Client: The target is the Variovorax toxin ParE1/3/4: MSVKGAKRFLVRPRAGAQITAAIQYYAVTMQAPSAARGFVDELQSAYELIKRNPDAGSPRLEAELGMPGLRSWRLPKYPYLIVYFRHPDFVDVVDVPHTRTNYLAALINDLGLP

The starting nanobody is: QLQLVESGGGLVQAGGSLRLSCTASGRASNMGWFRQGPGKEREFVALINWSGDSTYYADSVKGRFTISRDNAKNTLYLQMNSLKSEDTAVYYCAAREPNRPPPRLFGYWGKGTRVTVSS

Here is the predicted structure of the unmutated complex.
């Protein structure tokens, strides 16, 4: 796979659960279905951008954690971060945390175990 | 192959302090501490990069534990203060293996050192 794009997307179960929780937070807890829809729209737009260019995400986490291929993409209007690995043939979405949590510790714990 | 040997574990009373050490047989980039309490899964404690200028901690230990390293001695440290019974665990030193693909980023592990915190 070239660095210009990925052929498919894998969303890991943890990341999927976080997305569902975010939608439920906006739609149910906040009683703001338009915000929930906006979150889904921004997430889908980010996925399309990452698909076209997996290298467009920030390499900051790769440098800080020493995890080759690790990238992140902050949603513009929502405090959520898409954390993914770019692989030769696919994009591997491993986490979609709220930016104000200790998401780095959770990510290291999830990815660092044997 | 890189070998990691932990030391400094022991019995300590709640509120007390311990300092763990981990000596590596050679140079390592990112290093960290993990722990496994009785009946629990192994969990992340702290991480430090090669230069020592970036550190990360689990919420349960932040403010009480300090990770550091001395690259001249190939040694990683964990200073543990204000210990609680919940800190009772086997503590493992881990080091990043170059070119190891995720999700199993840390390829080198010590055998662990036991810390017991009595009430």
């Amino acid at each position: 796979m070239s660095v210009k794009g990925a052929k498919r997307f894998l969303v890991r179960p943890r990341a999927g659960a976080q997305i569902t929780a975010a939608i439920q937070y906006y739609a149910v807890t906040m009683q703001a279905p338009s915000a929930a829809r906006g979150f889904v729209d921004e997430l889908q737009s980010a996925y399309e951008l990452i698909k076209r260019n997996p290298d467009a995400g920030s390499p900051r986490l790769e440098a800080e954690l020493g995890m080759p291929g690790l990238r992140s993409w902050r949603l513009p209007k929502y405090p959520y971060l898409i954390v993914y690995f770019r692989h030769p043939d696919f994009v591997d979405v491993v986490d979609v945390p709220h930016t104000r949590t200790n998401y780095l510790a959770a990510l290291i714990n999830d990815l660092g175990l044997p | 192959q890189l070998q990691l040997v932990e030391s400094g574990g022991g019995l300590v009373q709640a509120g007390g302090s311990l300092r763990l050490s981990c000596t590596a047989s050679g140079r390592a980039s990112n290093m960290g501490w993990f722990r496994q309490g009785p009946g629990k899964e192994r969990e992340f404690v702290a991480l430090i990069n090669w230069s020592g200028d970036s550190t990360y901690y689990a919420d349960s230990v932040k403010g009480r534990f300090t990770i550091s390293r001395d690259n001249a001695k190939n040694t990683l440290y964990l200073q543990m203060n204000s210990l609680k019974s919940e800190d009772t665990a086997v503590y493992y030193c881990a080091a990043r293996e170059p070119n190891r693909p995720p999700p199993r980023l840390f390829g080198y592990w010590g055998k662990g050192t036991r810390v017991t915190v009595s009430s």

Where is the site?

Consultant: It spans target Glu64 to Pro68, Phe85 to Pro88, and the partly helical stretch from Asn102 to Pro114. Numbering is sequential along each chain, with no antibody scheme. All structures and outcomes here are computed rather than measured.

Client: The starting nanobody has no reliable pose, so its contacts are unknown. What does p.Leu105Ala do?

Consultant: It scores below the start and still has no dependable placement.

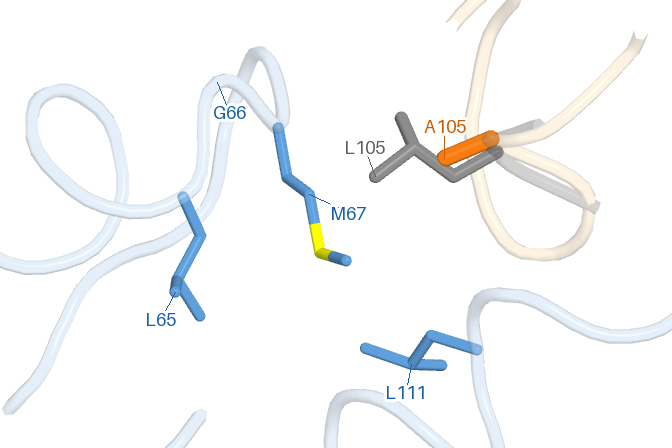
p.Leu105Ala near target Met67 and Leu111, with the old side chain gray, the new orange and target residues blue. In every panel, a dashed line is a polar contact in that particular model; the discussion ignores those that don't recur across predictions.

Client: And p.Tyr56Ala/p.Leu105Phe?

Consultant: That is predicted to be harmful. The pose stays uncertain, so contacts cannot say why.

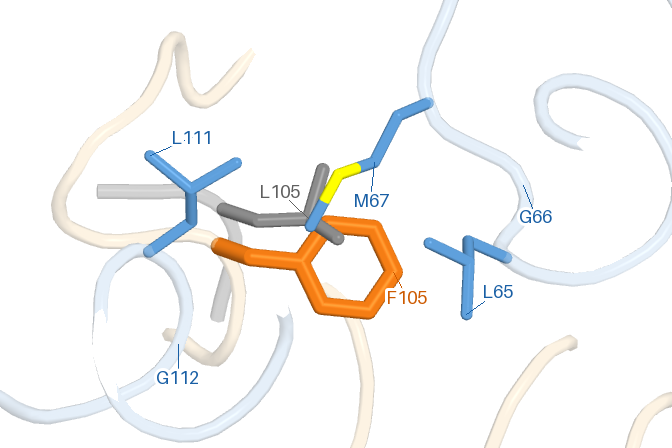
p.Leu105Phe near target Met67 and Leu111.

Client: What about p.Pro103His/p.Arg104Glu/p.Leu105Ile?

Consultant: It scores below the start, again without a trustworthy pose.

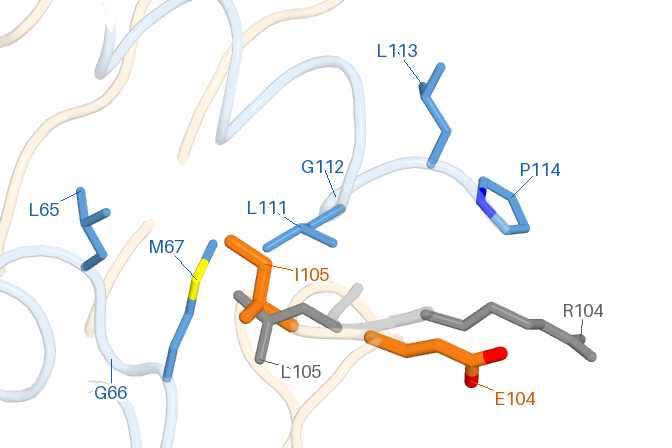
p.Arg104Glu/p.Leu105Ile near target Met67 and Leu111 to Pro114.

Client: And p.Tyr56Trp/p.Pro103Ala?

Consultant: It is predicted to be harmless, scoring about level, with the pose unresolved. The start remains the working design.

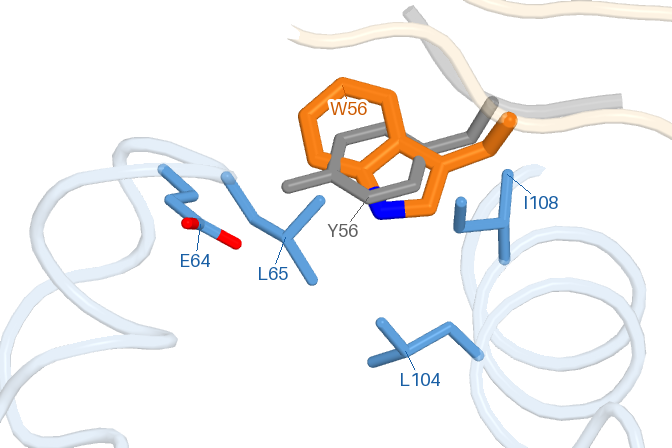
p.Tyr56Trp near target Glu64, Leu104 and Ile108.

Client: What about replacing two prolines, p.Pro101Ser/p.Pro103Tyr?

Consultant: That scores far above the start and becomes the working design. A credible pose appears, with Tyr103 resting against target Phe85 and His87 and hydrogen-bonding to the histidine. Ser101 makes no consistent contact. Aromatic packing, a freer backbone or both may be responsible.

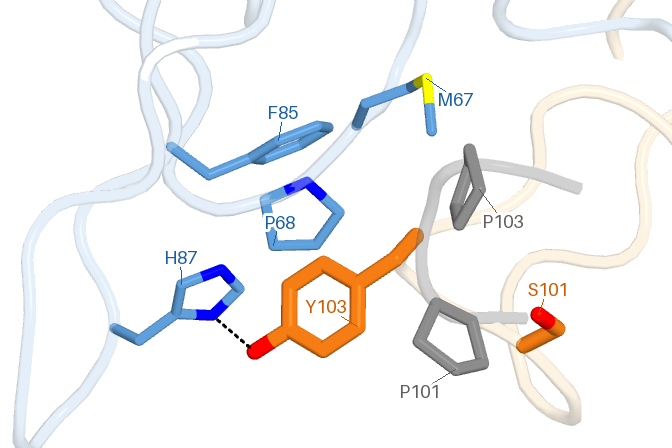
p.Pro101Ser/p.Pro103Tyr near target Phe85 and His87, with the old binder laid onto the new pose.

Client: Tyr56 hydrogen-bonds to target Glu64 and lies against Leu104 and Ile108, while Pro102 touches target Pro68. How does p.Tyr56His/p.Pro102Ser fare?

Consultant: It is predicted to be helpful, and both swaps stay. His56 keeps the hydrophobic contacts, binder Ser54 now bonds to target Glu64, and Ser102 only grazes Pro68. Binder Tyr103 and Leu105 each lose a hydrogen bond, so contacts do not readily explain the gain.

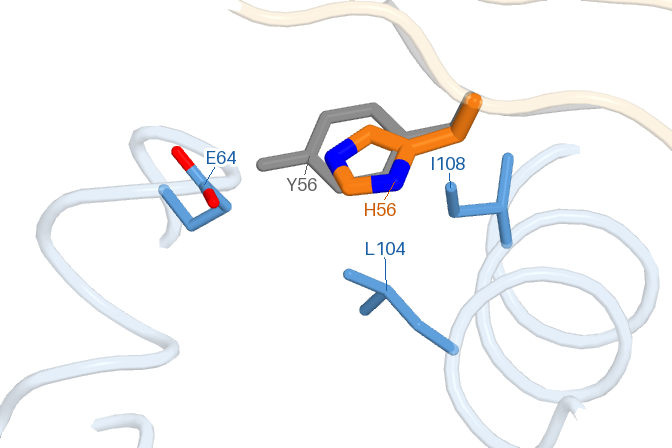
p.Tyr56His near target Glu64, Leu104 and Ile108.

Client: Arg96 bonds to the backbone of target Gly66, and Arg104 brushes target Met67. What of p.Arg96Met/p.Arg104Val?

Consultant: It scores far below the working design. Met96 leans on target Leu65, Val104 grazes target Leu111, and His56 loses target Ile108. Methionine cannot replace arginine's hydrogen bond, a plausible cause, though two swaps are involved.

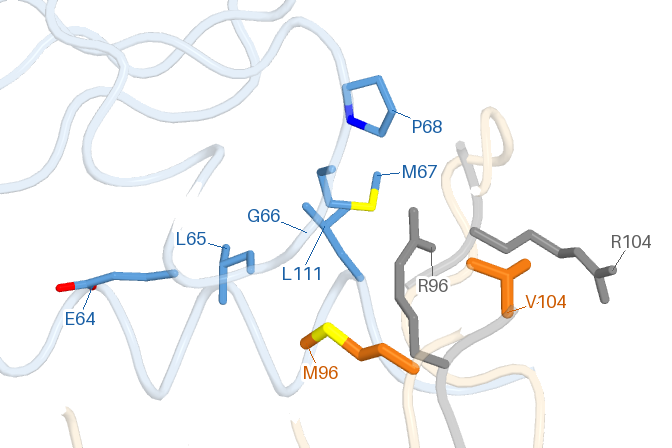
p.Arg96Met/p.Arg104Val near target Leu65, Gly66 and Leu111.

Client: Asn30 bonds to the backbone of target Glu64. And p.Asn30His?

Consultant: This swap is predicted to be helpful and is carried forward. His30 keeps that bond and adds packing against target Leu65, so its ring probably offers useful extra surface. Binder Leu105 regains its backbone bond with target Leu111 but loses contact with Gly112.

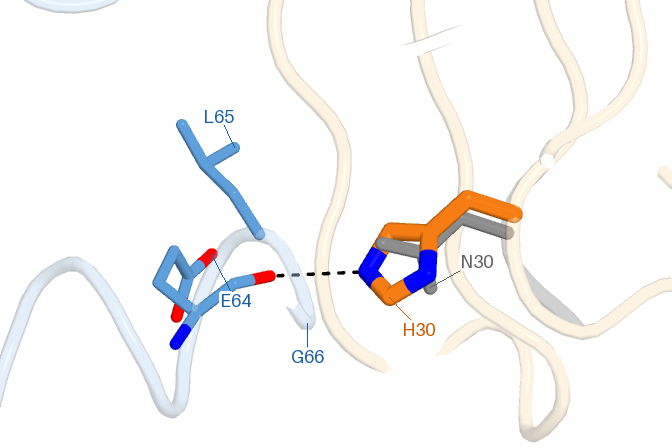
p.Asn30His near target Glu64 and Leu65.

Client: Arg104 only skims the target. Leu105 nestles against target Met67, Ile108 and Leu111. What does p.Arg104Phe/p.Leu105Trp do?

Consultant: It is predicted to be very harmful. Phe104 meets target Leu111 and forms a backbone bond with Gly112, while Trp105 lies along target Gly112 to Pro114. Tryptophan may be too bulky for leucine's spot.

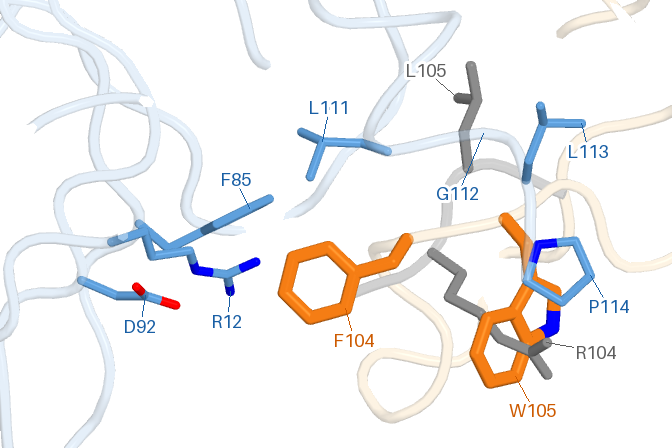
p.Arg104Phe/p.Leu105Trp near target Leu111 to Pro114.

Client: And changing those same residues plus His30, which touches target Glu64 and Leu65, in p.His30Val/p.Arg104Trp/p.Leu105Phe?

Consultant: That step scores far below the working design. The pose is no longer reliable, and no single swap can be blamed.

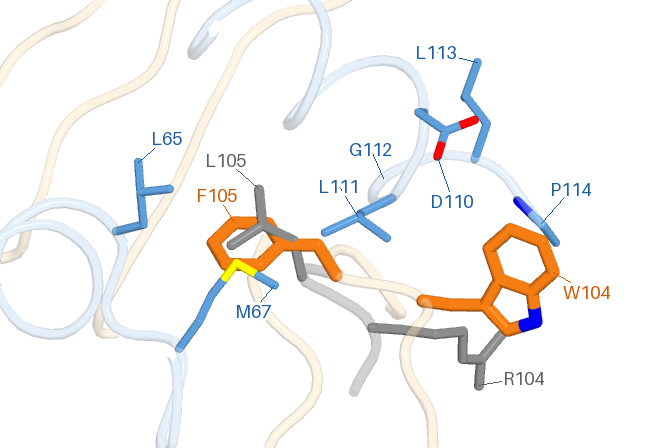
p.Arg104Trp/p.Leu105Phe near target Met67 and Leu111.

Client: Tyr103 currently touches and bonds to target His87. What about p.Tyr103Ser/p.Arg104Phe/p.Leu105Phe?

Consultant: It is predicted to be strongly harmful. Ser103 loses target His87, although Phe104 finds target Leu113 and Pro114, and Phe105 target Leu65 and Met67. The added rings apparently cannot make up for the tyrosine and leucine contacts.

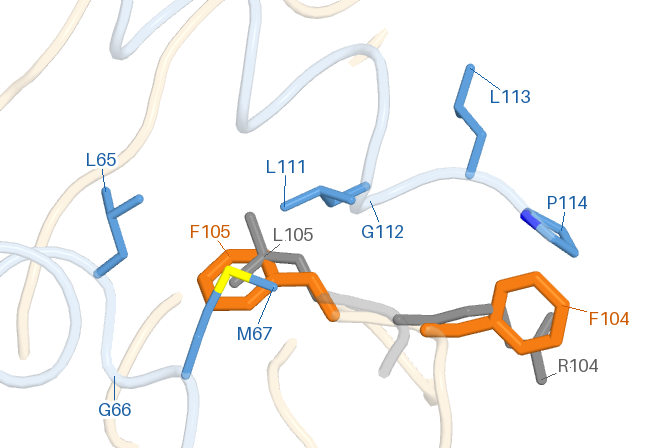
p.Arg104Phe/p.Leu105Phe near target Leu65, Met67, Leu113 and Pro114.

Client: His56 now bonds to target Glu64, as His30 does to its backbone, and Arg100 grazes target Pro68. How does p.His30Asn/p.His56Tyr/p.Arg100Ser do?

Consultant: It scores below the working design. Tyr56 keeps the bond and Ser100 the faint contact. Asn30 bonds to the backbone of target Leu65 without histidine's packing, which may account for the drop.

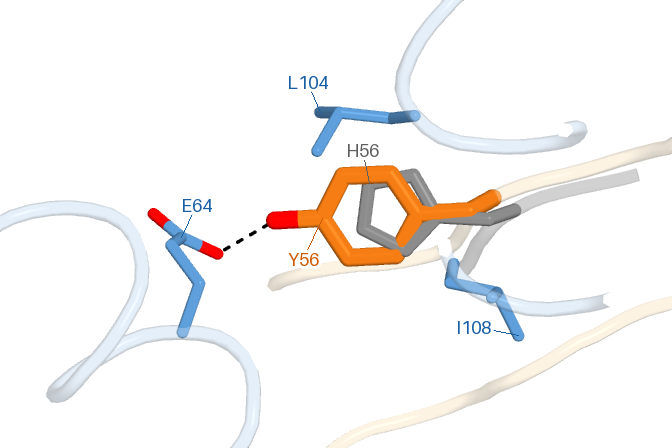
p.His56Tyr near target Glu64, Leu104 and Ile108.

Client: Binder Gly107 has no lasting contact. What about p.His56Tyr/p.Arg100Ser/p.Gly107Asp?

Consultant: This scores above the working design and replaces it. Tyr56 bonds to target Glu64 while Ser54 lets go, and Arg104 gains a bond to the backbone of target Leu113. Asp107 has no consistent partner. The contrast with the previous step could reflect keeping His30, an indirect effect of Asp107, or both.

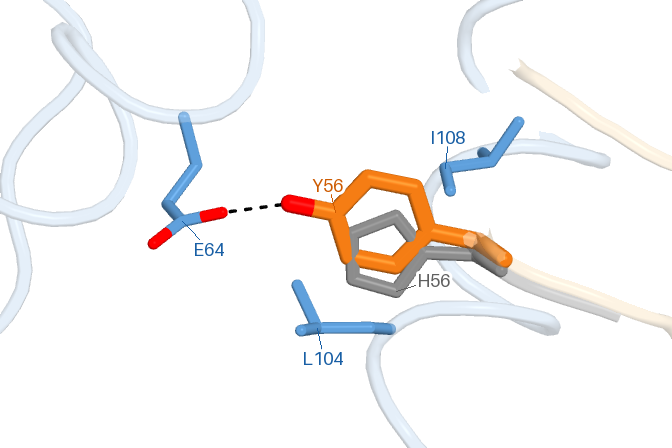
p.His56Tyr beside target Glu64, Leu104 and Ile108.

Client: Asn99 has no regular contact, and Tyr103 rests on target Phe85 and His87. And p.Asn99Lys/p.Tyr103Pro?

Consultant: The pair is predicted to be harmful. Lys99 finds no partner and Pro103 merely brushes target Met67, so lost aromatic packing is the likelier cause.

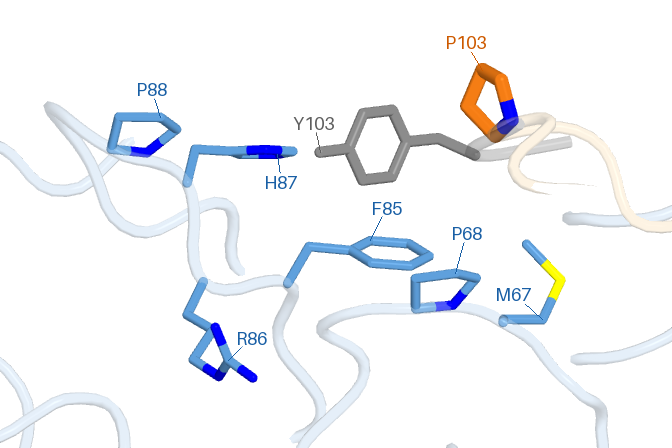
p.Tyr103Pro near target Met67, Phe85 and His87.

Client: What does p.Arg96Ser do alone, given arginine's bond to target Gly66?

Consultant: It scores far below the working design. Ser96 makes no stable contact, probably being too short to reach that backbone.

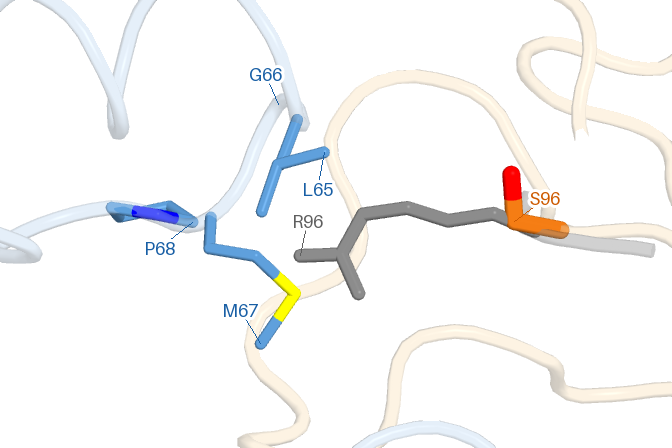
p.Arg96Ser near target Leu65 and Gly66.

Client: Tyr56 bonds to target Glu64, and Arg104 to the backbone of target Leu113 and Pro114. What of p.Tyr56Met/p.Arg104Asp?

Consultant: That is predicted to be harmful. Met56 still covers target Leu104 and Ile108, but Asp104 hardly reaches the target. Both positions lose their hydrogen bonds, and either loss could matter.

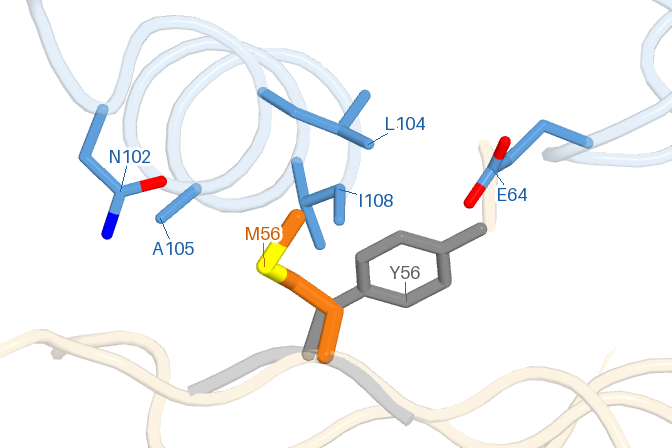
p.Tyr56Met near target Glu64, Leu104 and Ile108.

Client: And p.Arg96Leu, placing a hydrophobic residue where arginine bonds to target Gly66?

Consultant: It is predicted to be very harmful, leaving no dependable pose. Like methionine and serine, leucine lacks arginine's combination of reach and hydrogen-bond donors, which this position seems to need.

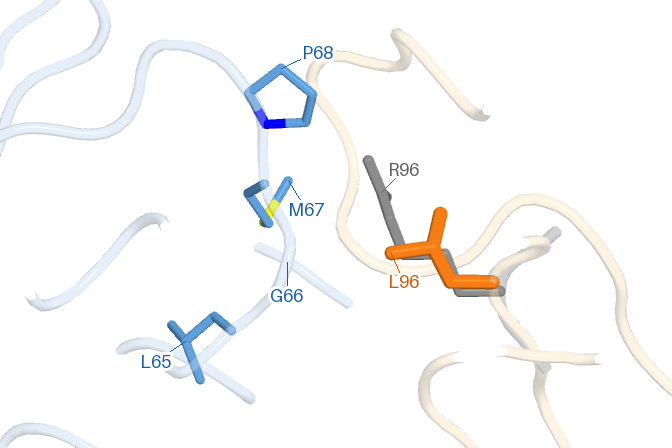
p.Arg96Leu near target Leu65 and Gly66.

Client: His30 engages target Glu64 and Leu65, while Ser100 skims target Gly66 and Pro68. How does p.His30Val/p.Ser100Tyr fare?

Consultant: It scores far below the working design. Val30 still touches target Leu65 but cannot supply the hydrogen bond, and Tyr100 only grazes Pro68. Packing alone may be insufficient at position 30, though the tyrosine could contribute.

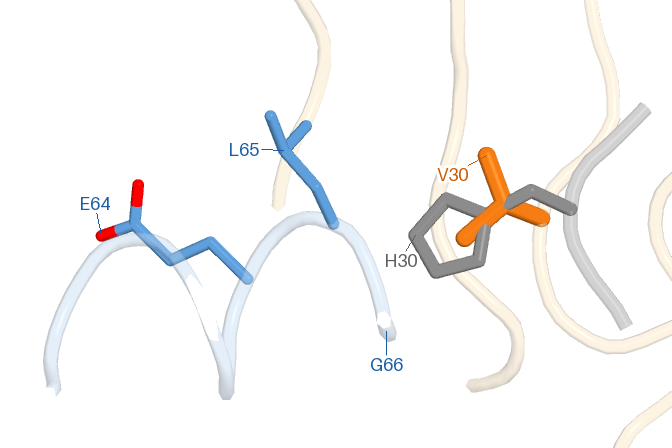
p.His30Val near target Glu64 and Leu65.

Client: Which design ranks highest overall?

Consultant: The one carrying p.Asn30His/p.Arg100Ser/p.Pro101Ser/p.Pro102Ser/p.Pro103Tyr/p.Gly107Asp, with position 56 back to tyrosine. It scores far above the start and has a confidently predicted interface.

Its sequence is: QLQLVESGGGLVQAGGSLRLSCTASGRASHMGWFRQGPGKEREFVALINWSGDSTYYADSVKGRFTISRDNAKNTLYLQMNSLKSEDTAVYYCAAREPNSSSYRLFDYWGKGTRVTVSS

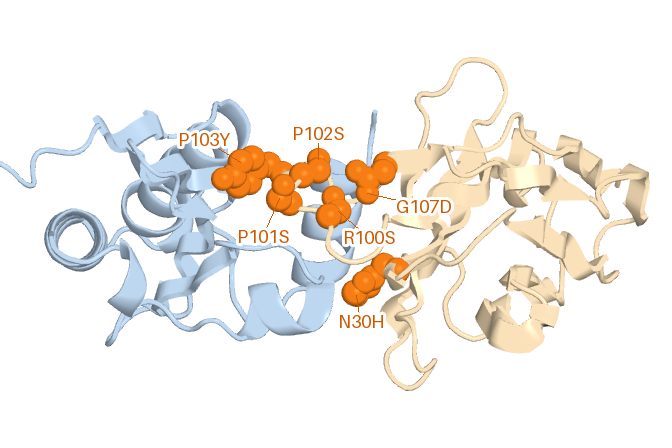
The final complex, with the target pale blue, the binder pale orange and side chains differing from the start as orange spheres.

Client: So what does this target want from a binder?

Consultant: The predictions favor hydrogen bonds to its backbone alongside hydrophobic packing. Single swaps support Arg96, a long donor reaching target Gly66, and His30, which both bonds to target Glu64 and covers Leu65.

With less certainty, combined swaps favor aromatic Tyr103 against target Phe85 and His87, and medium-sized Leu105 among target Met67, Ile108 and Leu111. They also favor a polar ring, tyrosine or histidine, at binder position 56, and Arg104 beside the target's terminal backbone. Binder Phe34, Phe44, Leu47, Phe106 and Trp109 add packing between target Ala105 and Pro114, but are never varied.

The predictions argue against replacing Arg96, against combinations that put bulky aromatics at both 104 and 105, and against giving up hydrogen bonds at 30 or 56 for packing alone.